The target is ribosome-binding factor A from an unclassified member of the Parcubacteria group: MSERMLHVNERIQQVLAEVLSKEAEIPAEYFISVTKVNCAPNLRNAFVSVSIFPFAKAKEGLEYLNKHKRFIQGLFGEHINLKFTPVIEYRLDESEQTADEIYQIIDHL

The starting design is a 70-residue minibinder: SERKRRRLAQLKKNLGYFQRYERKLEIVYRQHPRLAPQTRKLLRTLRAIIRFLEGDIAEAERELEEDARQ

Modelled complex:
Amino acid sequence: MSERMLHVNERIQQVLAEVLSKEAEIPAEYFISVTKVNCAPNLRNAFVSVSIFPFAKAKEGLEYLNKHKRFIQGLFGEHINLKFTPVIEYRLDESEQTADEIYQIIDHL
Amino acid sequence: SERKRRRLAQLKKNLGYFQRYERKLEIVYRQHPRLAPQTRKLLRTLRAIIRFLEGDIAEAERELEEDARQ
């Protein structure tokens, strides 16, 4: 990955994290953190890995992000200063994709 | 500055939630060795989030202190 694309990914991560934290009006029952960004070299698309807590609600939280995708995309576009505004595609961080058994144990603690 | 104080309070509430969740994950790590690799990955992610929250709280506190001086 080029130094330019590393800088672009860091910019997307910073801007999107701030938007999600301060402006997107995420319901208080979810905490959402951006853990990784992989933007295409043409700057048209970016895959964004998110961690969503509590783990039991991670899939619901991802559904919420996707349902409100265009609103969040608009806020992101207002703050990002790139030649193109990448379309954000959300996915759960890998650690949360394999966590089902663990959170069932936690629910019974 | 009422908005900033509300945000700071929410950040602190979230931090408390994640610290309690971290303690539960530590129990799972010790008591369920078969799941240790997966639990370790989750602990790593959760601890990174706690660190970011602590940074966000520190910045929010600085912003409120700066507002109070003006």
């Amino acid at each position: 990955m080029s130094e330019r694309m590393l800088h672009v990914n860091e910019r997307i991560q910073q801007v999107l994290a701030e938007v999600l934290s301060k402006e997107a009006e995420i319901p208080a029952e979810y905490f959402i953190s951006v853990t990784k960004v992989n933007c295409a070299p043409n700057l048209r698309n970016a895959f964004v890995s998110v961690s969503i807590f509590p783990f039991a609600k991670a899939k619901e939280g991802l559904e919420y992000l996707n349902k409100h995708k265009r609103f969040i995309q608009g806020l992101f576009g207002e703050h990002i200063n790139l030649k193109f505004t990448p379309v954000i595609e959300y996915r759960l961080d890998e650690s949360e994709q394999t966590a089902d058994e663990i959170y069932q144990i936690i629910d019974h603690l | 500055s009422e908005r900033k104080r509300r945000r700071l309070a929410q950040l602190k509430k979230n931090l408390g939630y994640f610290q309690r969740y971290e303690r539960k994950l530590e129990i799972v790590y010790r008591q369920h060795p078969r799941l240790a690799p997966q639990t370790r990955k989750l602990l790593r992610t959760l601890r990174a989030i706690i660190r970011f929250l602590e940074g966000d709280i520190a910045e929010a506190e600085r912003e409120l202190e700066e507002d109070a001086r003006q």

The binder lays two helices across a largely hydrophobic site. One part is aromatic, formed by target F31 and F53 on strands and target P54 and F55 in a loop. The other runs along a target helix carrying E101, I102, I105 and I106, with target L109 just beyond.

Every binding verdict here rests on predicted structures, so both poses and outcomes are computed, not measured. Each round mutates the best design so far, called the template. Residues belong to the binder unless marked as the target's.

Round 1 is K24T/K41N/E63S. K24 lies against target I106 and L109, K41 meets target S95, and E63 grazes target K22. The variant is predicted to bind far less strongly than the template, and it has no reliable pose. Losing the long hydrocarbon stem of K24 may matter, though the three mutations cannot be separated.

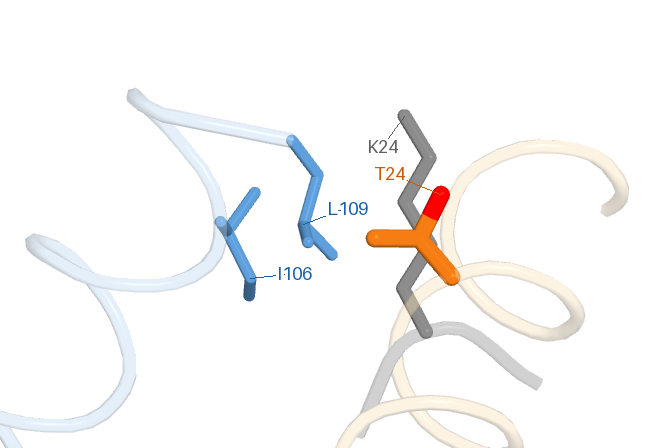
K24T beside target I106 and L109, with the old side chain in gray, the new one in orange and target residues in blue. Throughout, dashed lines are the polar contacts of just the one model drawn; a bond that most other predictions lack is treated as absent in the text.

Round 2 tries L35V/L42A/L46I on the second helix. L35 touches target E101 and I102, L42 sits among target F55, S95, E96, A99 and I102, and L46 meets target F53. Predicted binding is probably indistinguishable from the template's. V35 and I46 keep their partners, while A42 only brushes the target. The binder shifts and Q10 gains a hydrogen bond to the target I26 backbone, perhaps offsetting the lost packing.

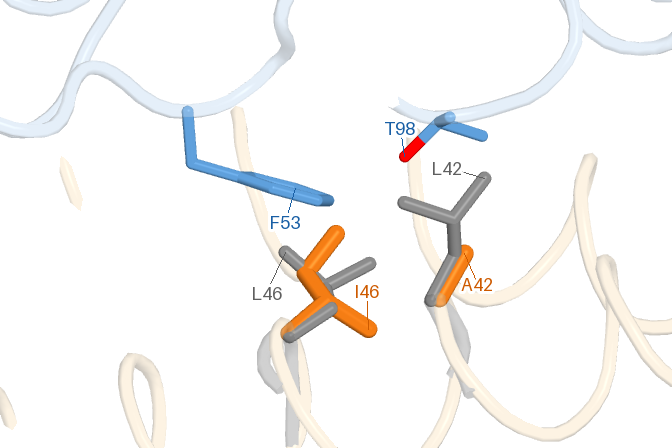
L42A and L46I near target F53 and T98, with the old binder overlaid on the new pose.

Round 3 brings R7D/Y17I/L46I. R7 lies against target K22, a like charge, Y17 covers target F53 and P54, and L46 also touches target F53. Binding is predicted to be maintained. D7 and I17 make no lasting contact, I46 keeps its partner, and V28 picks up target I105. The original contacts of R7 and Y17 seem dispensable here.

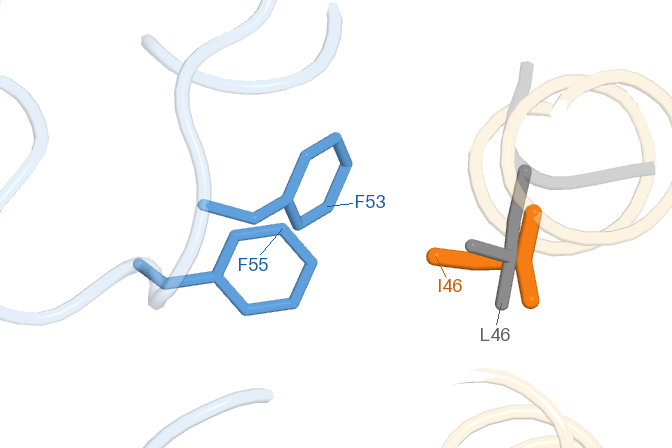
L46I beside target F53 and F55.

Round 4, R7Q/L25Q/L35T, changes R7 by target K22, L25 on target I106, and L35 on target E101 and I102. The variant is modelled as a severely compromised binder and finds no convincing placement. Making two leucines polar plausibly spoils the packing against the target helix.

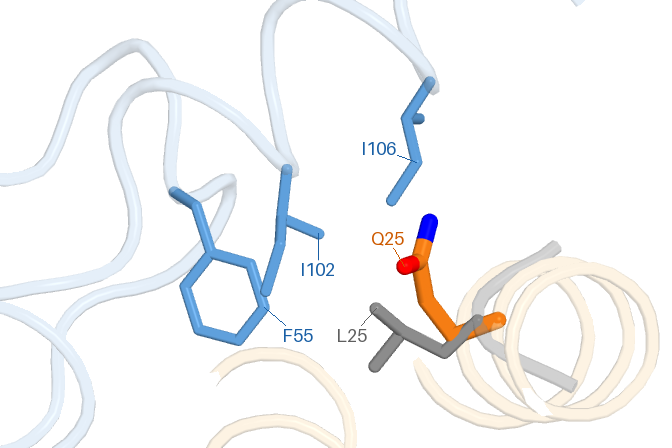
L25Q, overlaid on the template's pose, near target F55, I102 and I106.

Round 5 tests R7Y alone, replacing the arginine beside target K22. The variant is expected to bind about as strongly as the template. Y7 finds no stable partner, so any relief from charge repulsion may be cancelled by lost packing.

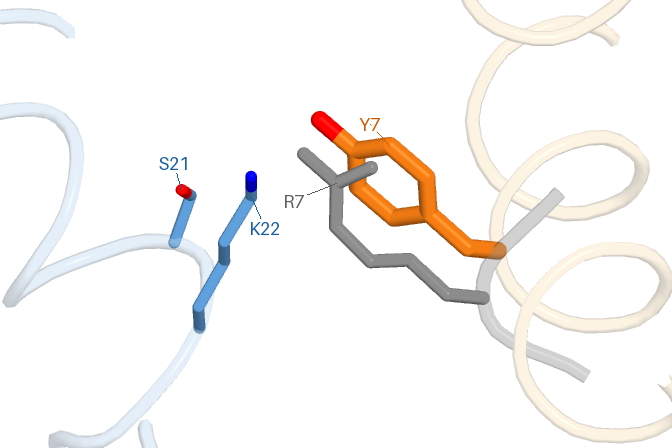
R7Y near target S21 and K22.

Round 6 is F18D/Y21V/V28F. F18 rests on target F31 and F53, Y21 spans target F55 and I106, and V28 skims the target helix's isoleucines. The prediction flags this one as much looser, with no dependable pose. A charge against aromatic rings, a shortened side chain and added bulk could each contribute.

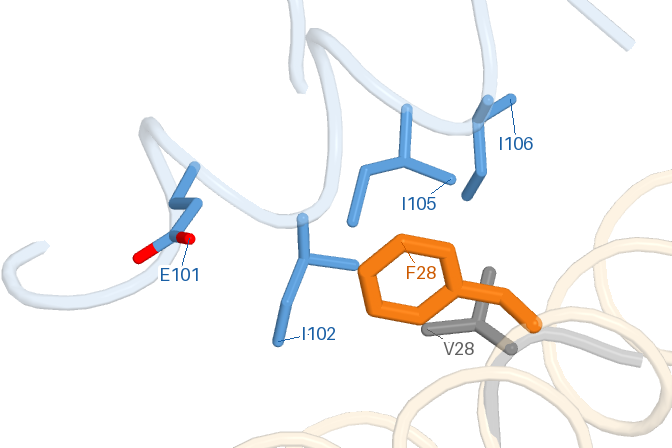
V28F, overlaid on the template's pose, near target E101, I102, I105 and I106.

Round 7 makes Y21R, swapping the ring that lies on target F55 and I106. Computed binding is reduced, and the binder's placement becomes uncertain. A charged arginine is probably a poor substitute for a ring between two hydrophobic partners.

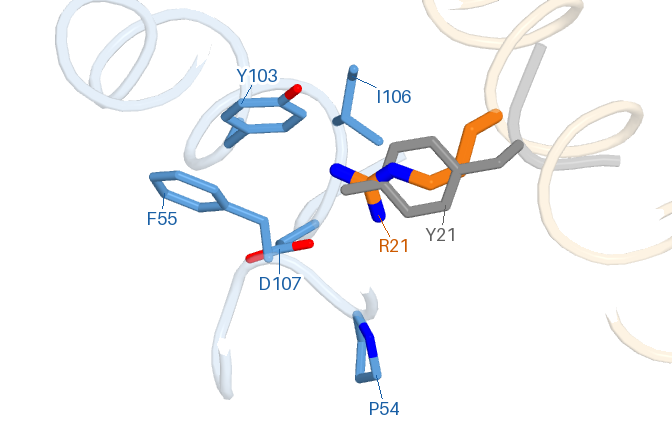
Y21R among target P54, F55, Y103, I106 and D107.

Round 8, F18E, replaces the phenylalanine on target F31 and F53. The variant behaves as a weaker binder in the prediction, without a settled pose. Burying a carboxylate costs it its water, and these rings likely offer little in return.

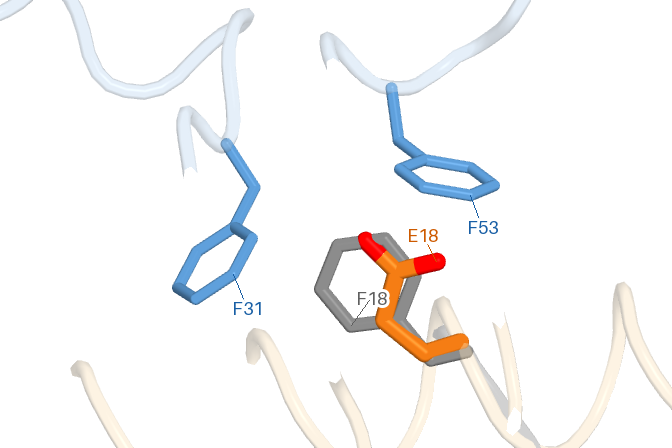
F18E, overlaid on the template's pose, beside target F31 and F53.

Round 9 puts F18Y against the same two target rings. The variant is predicted to bind about as well as the template. Y18 keeps both contacts, suggesting that the patch accepts a hydroxyl when the ring remains. Elsewhere V28 gains target I105, while N14 leaves target F31 and T45 loses its hydrogen bond to target S95.

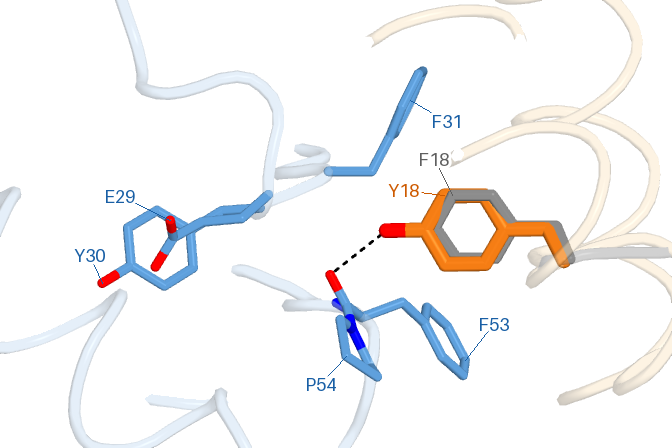
F18Y near target Y30, F31 and F53, with the old binder overlaid on the new pose.

Round 10 tries L25R, at the leucine touching target I106. Modelled binding is far looser, and no trustworthy pose emerges. This single mutation suggests that position 25 faces a hydrophobic spot with little tolerance for a long, charged side chain.

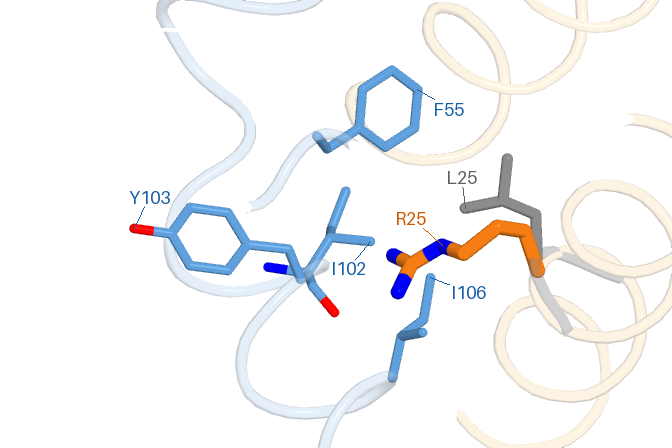
L25R, overlaid on the template's pose, among target F55, I102, Y103 and I106.

Round 11 combines Q10D/L25F/E63I. Q10 has no regular partner, L25 meets target I106, and E63 just reaches target K22. With these applied, predicted binding drops and the pose is unresolved. Phenylalanine may be too bulky at position 25, although the other two mutations could share the blame.

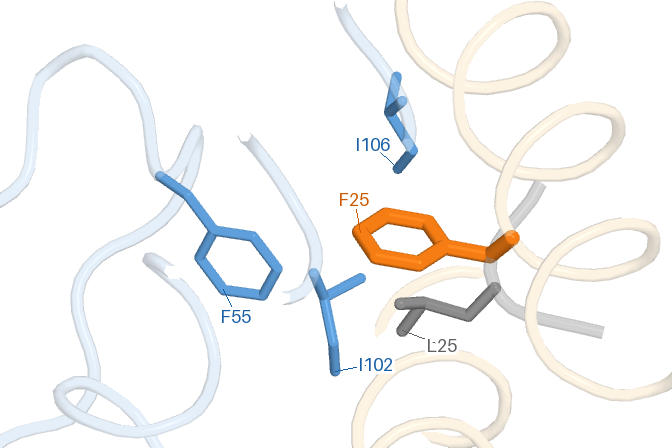
L25F beside target F55, I102 and I106.

Round 12 is L42R, at the leucine nestled among target F55, S95, E96, A99 and I102. The variant is computed to be a poorer binder, with no clear docking position. Despite the acidic target residues nearby, arginine may simply be too long to fit.

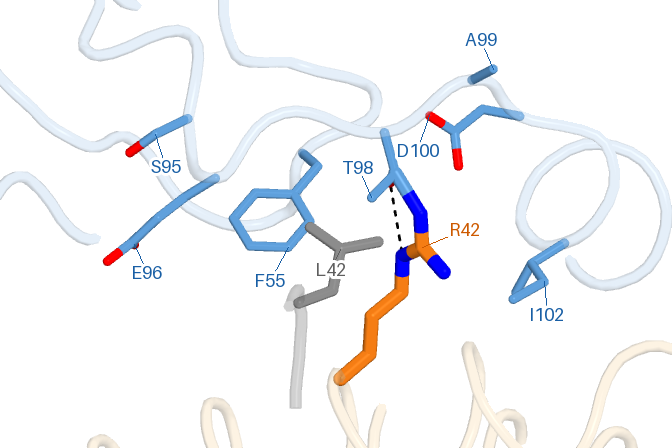
L42R among target F55, S95, E96, T98, A99, D100 and I102.

Round 13 makes F18P/Y21R/I27V. F18 contacts target F31 and F53, Y21 contacts target F55 and I106, and I27 has no consistent partner. The variant is expected to bind less strongly, and it lacks a reliable pose. Y21R is already unfavorable alone, and proline could also distort the first helix.

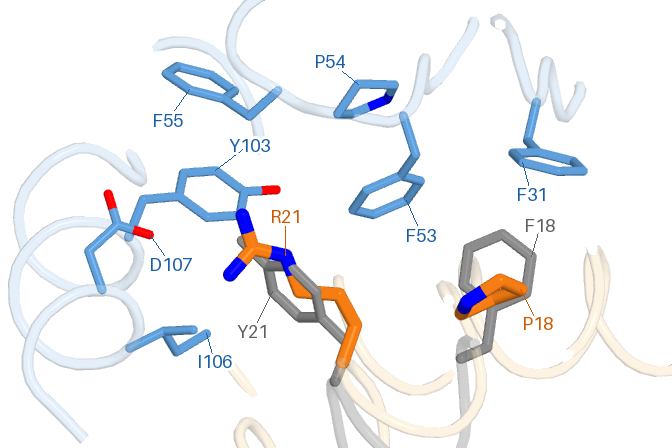
Y21R and F18P near target F31, F53, F55 and I106.

Round 14 tries L35F/L46F/I49V. L35 lies on target E101 and I102, L46 on target F53, and I49 on target S33 and F53. The prediction points to looser binding, with the placement in doubt. All three positions stay hydrophobic, so size and shape presumably matter too.

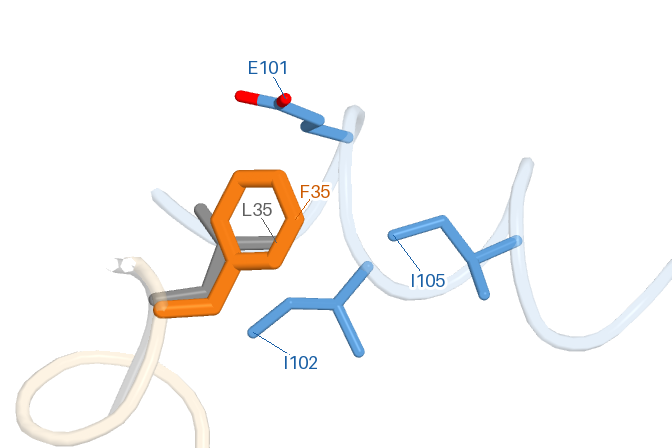
L35F, overlaid on the template's pose, near target E101, I102 and I105.

Round 15, R7S, again removes the positive charge next to target K22. Modelled binding is roughly maintained. S7 makes no persistent contact, which fits the idea that position 7 contributes little in this pose. The starting design is still the template.

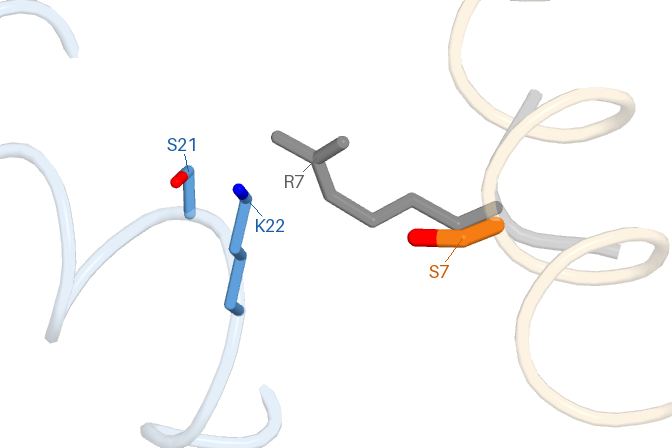
R7S near target S21 and K22.

Round 16 is L42D, at the leucine that touches target F55, S95, E96, A99 and I102. The variant is predicted to be an improved binder and becomes the template. D42 sits against target T98 and hydrogen bonds to it. The pose shifts, letting Q10 and N14 hydrogen bond to the backbone of target I26 and A28, respectively. R7 escapes its charge conflict with target K22, while N14 leaves target F31 and Y21 leaves target F55.

The round 2 variant, with alanine here, shifts similarly without a net gain. A short side chain may therefore permit the move, with aspartate adding a hydrogen bond that alanine cannot.

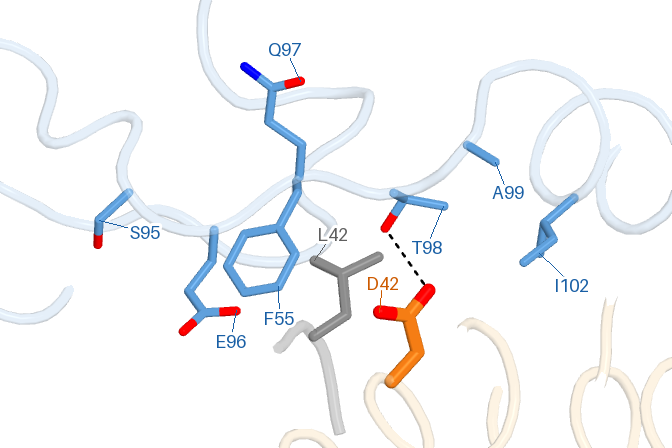
L42D among target F55, S95, E96, Q97, T98, A99 and I102.

Round 17 adds R7K/V28A/R34Y to this template. R7 now hydrogen bonds to target S21 and touches target K22, V28 rests on target I105 and I106, and R34 forms a salt bridge with target E101. The variant is computed to bind far less strongly and has no credible pose. Losing the salt bridge and trimming the valine could both loosen the hold on the target helix.

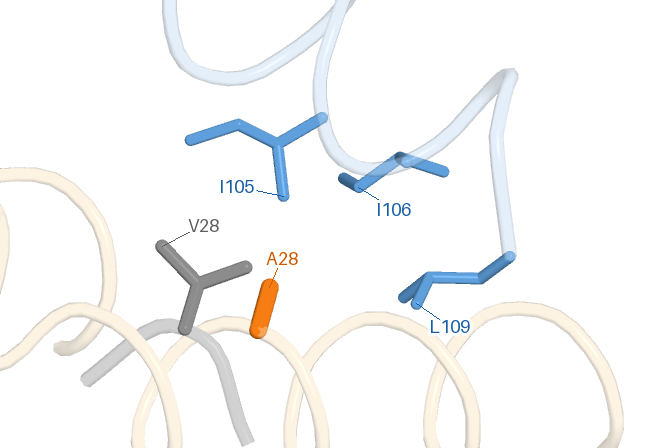
V28A beside target I105, I106 and L109.

Round 18 tries R7Y/F18M/Q38E. R7 engages target S21 and K22, and F18 lies among target Y30, F31, F53 and P54. Q38 touches target I102 and hydrogen bonds to the target Q97 backbone. The prediction flags the variant as tighter, and it becomes the template.

Y7 keeps the hydrogen bond to target S21 and leans on target S21 and K22. M18 contacts target Y30 and F53, while E38 only grazes target I102. Elsewhere V28 gains target I102, and Y17 gains target A28 but loses a hydrogen bond to target K57. Flexible methionine might help the helix settle, but the contacts do not clearly explain the gain, and no single mutation can claim it.

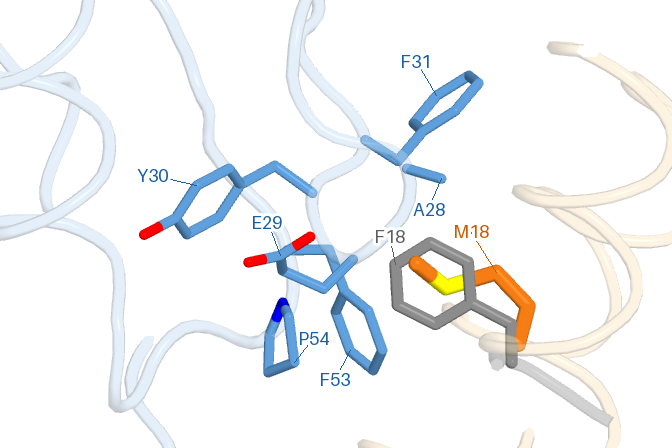
F18M among target A28, E29, Y30, F31, F53 and P54.

The best design carries R7Y/F18M/Q38E/L42D and is predicted to bind far better than the start, with a confidently modelled interface: SERKRRYLAQLKKNLGYMQRYERKLEIVYRQHPRLAPETRKDLRTLRAIIRFLEGDIAEAERELEEDARQ

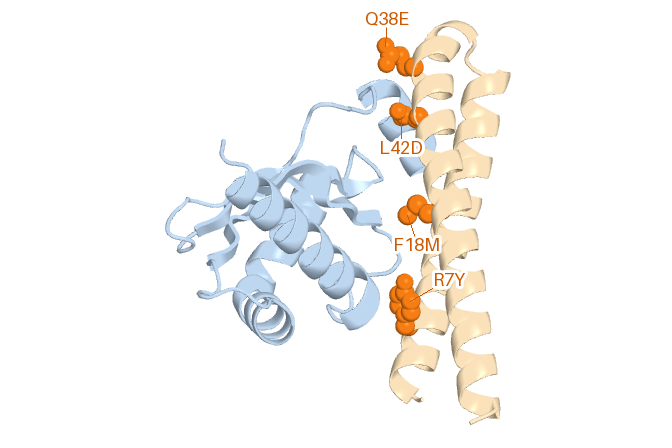
The final complex, with the target in pale blue, the binder in pale orange and side chains that differ from the start as orange spheres.

Against this target, the predictions favor a well-fitted hydrophobic face with polar contacts around it. The target's aromatic patch takes an uncharged, largely nonpolar residue at position 18 (phenylalanine, tyrosine or, in the final combination, methionine) and a ring at 21, supported by L46, I49, F52 and L53. The target helix is best met by leucine at 25 and modest aliphatic side chains at 28 and 35. The stem of K24 and the R34 salt bridge to target E101 also look worth keeping, though neither is tested alone.

Around that core, the predictions favor aspartate at 42, bonded to target T98, in a pose where the amides of Q10 and N14 reach the backbone of the target loop from I26 to Y30. Position 7 is permissive in the starting pose and offers target S21 a hydrogen bond in the shifted one. The changes to avoid are charges like those tried at 18, 21 and 25, arginine at 42 and, more tentatively, bulky rings in place of the core's leucines and valine.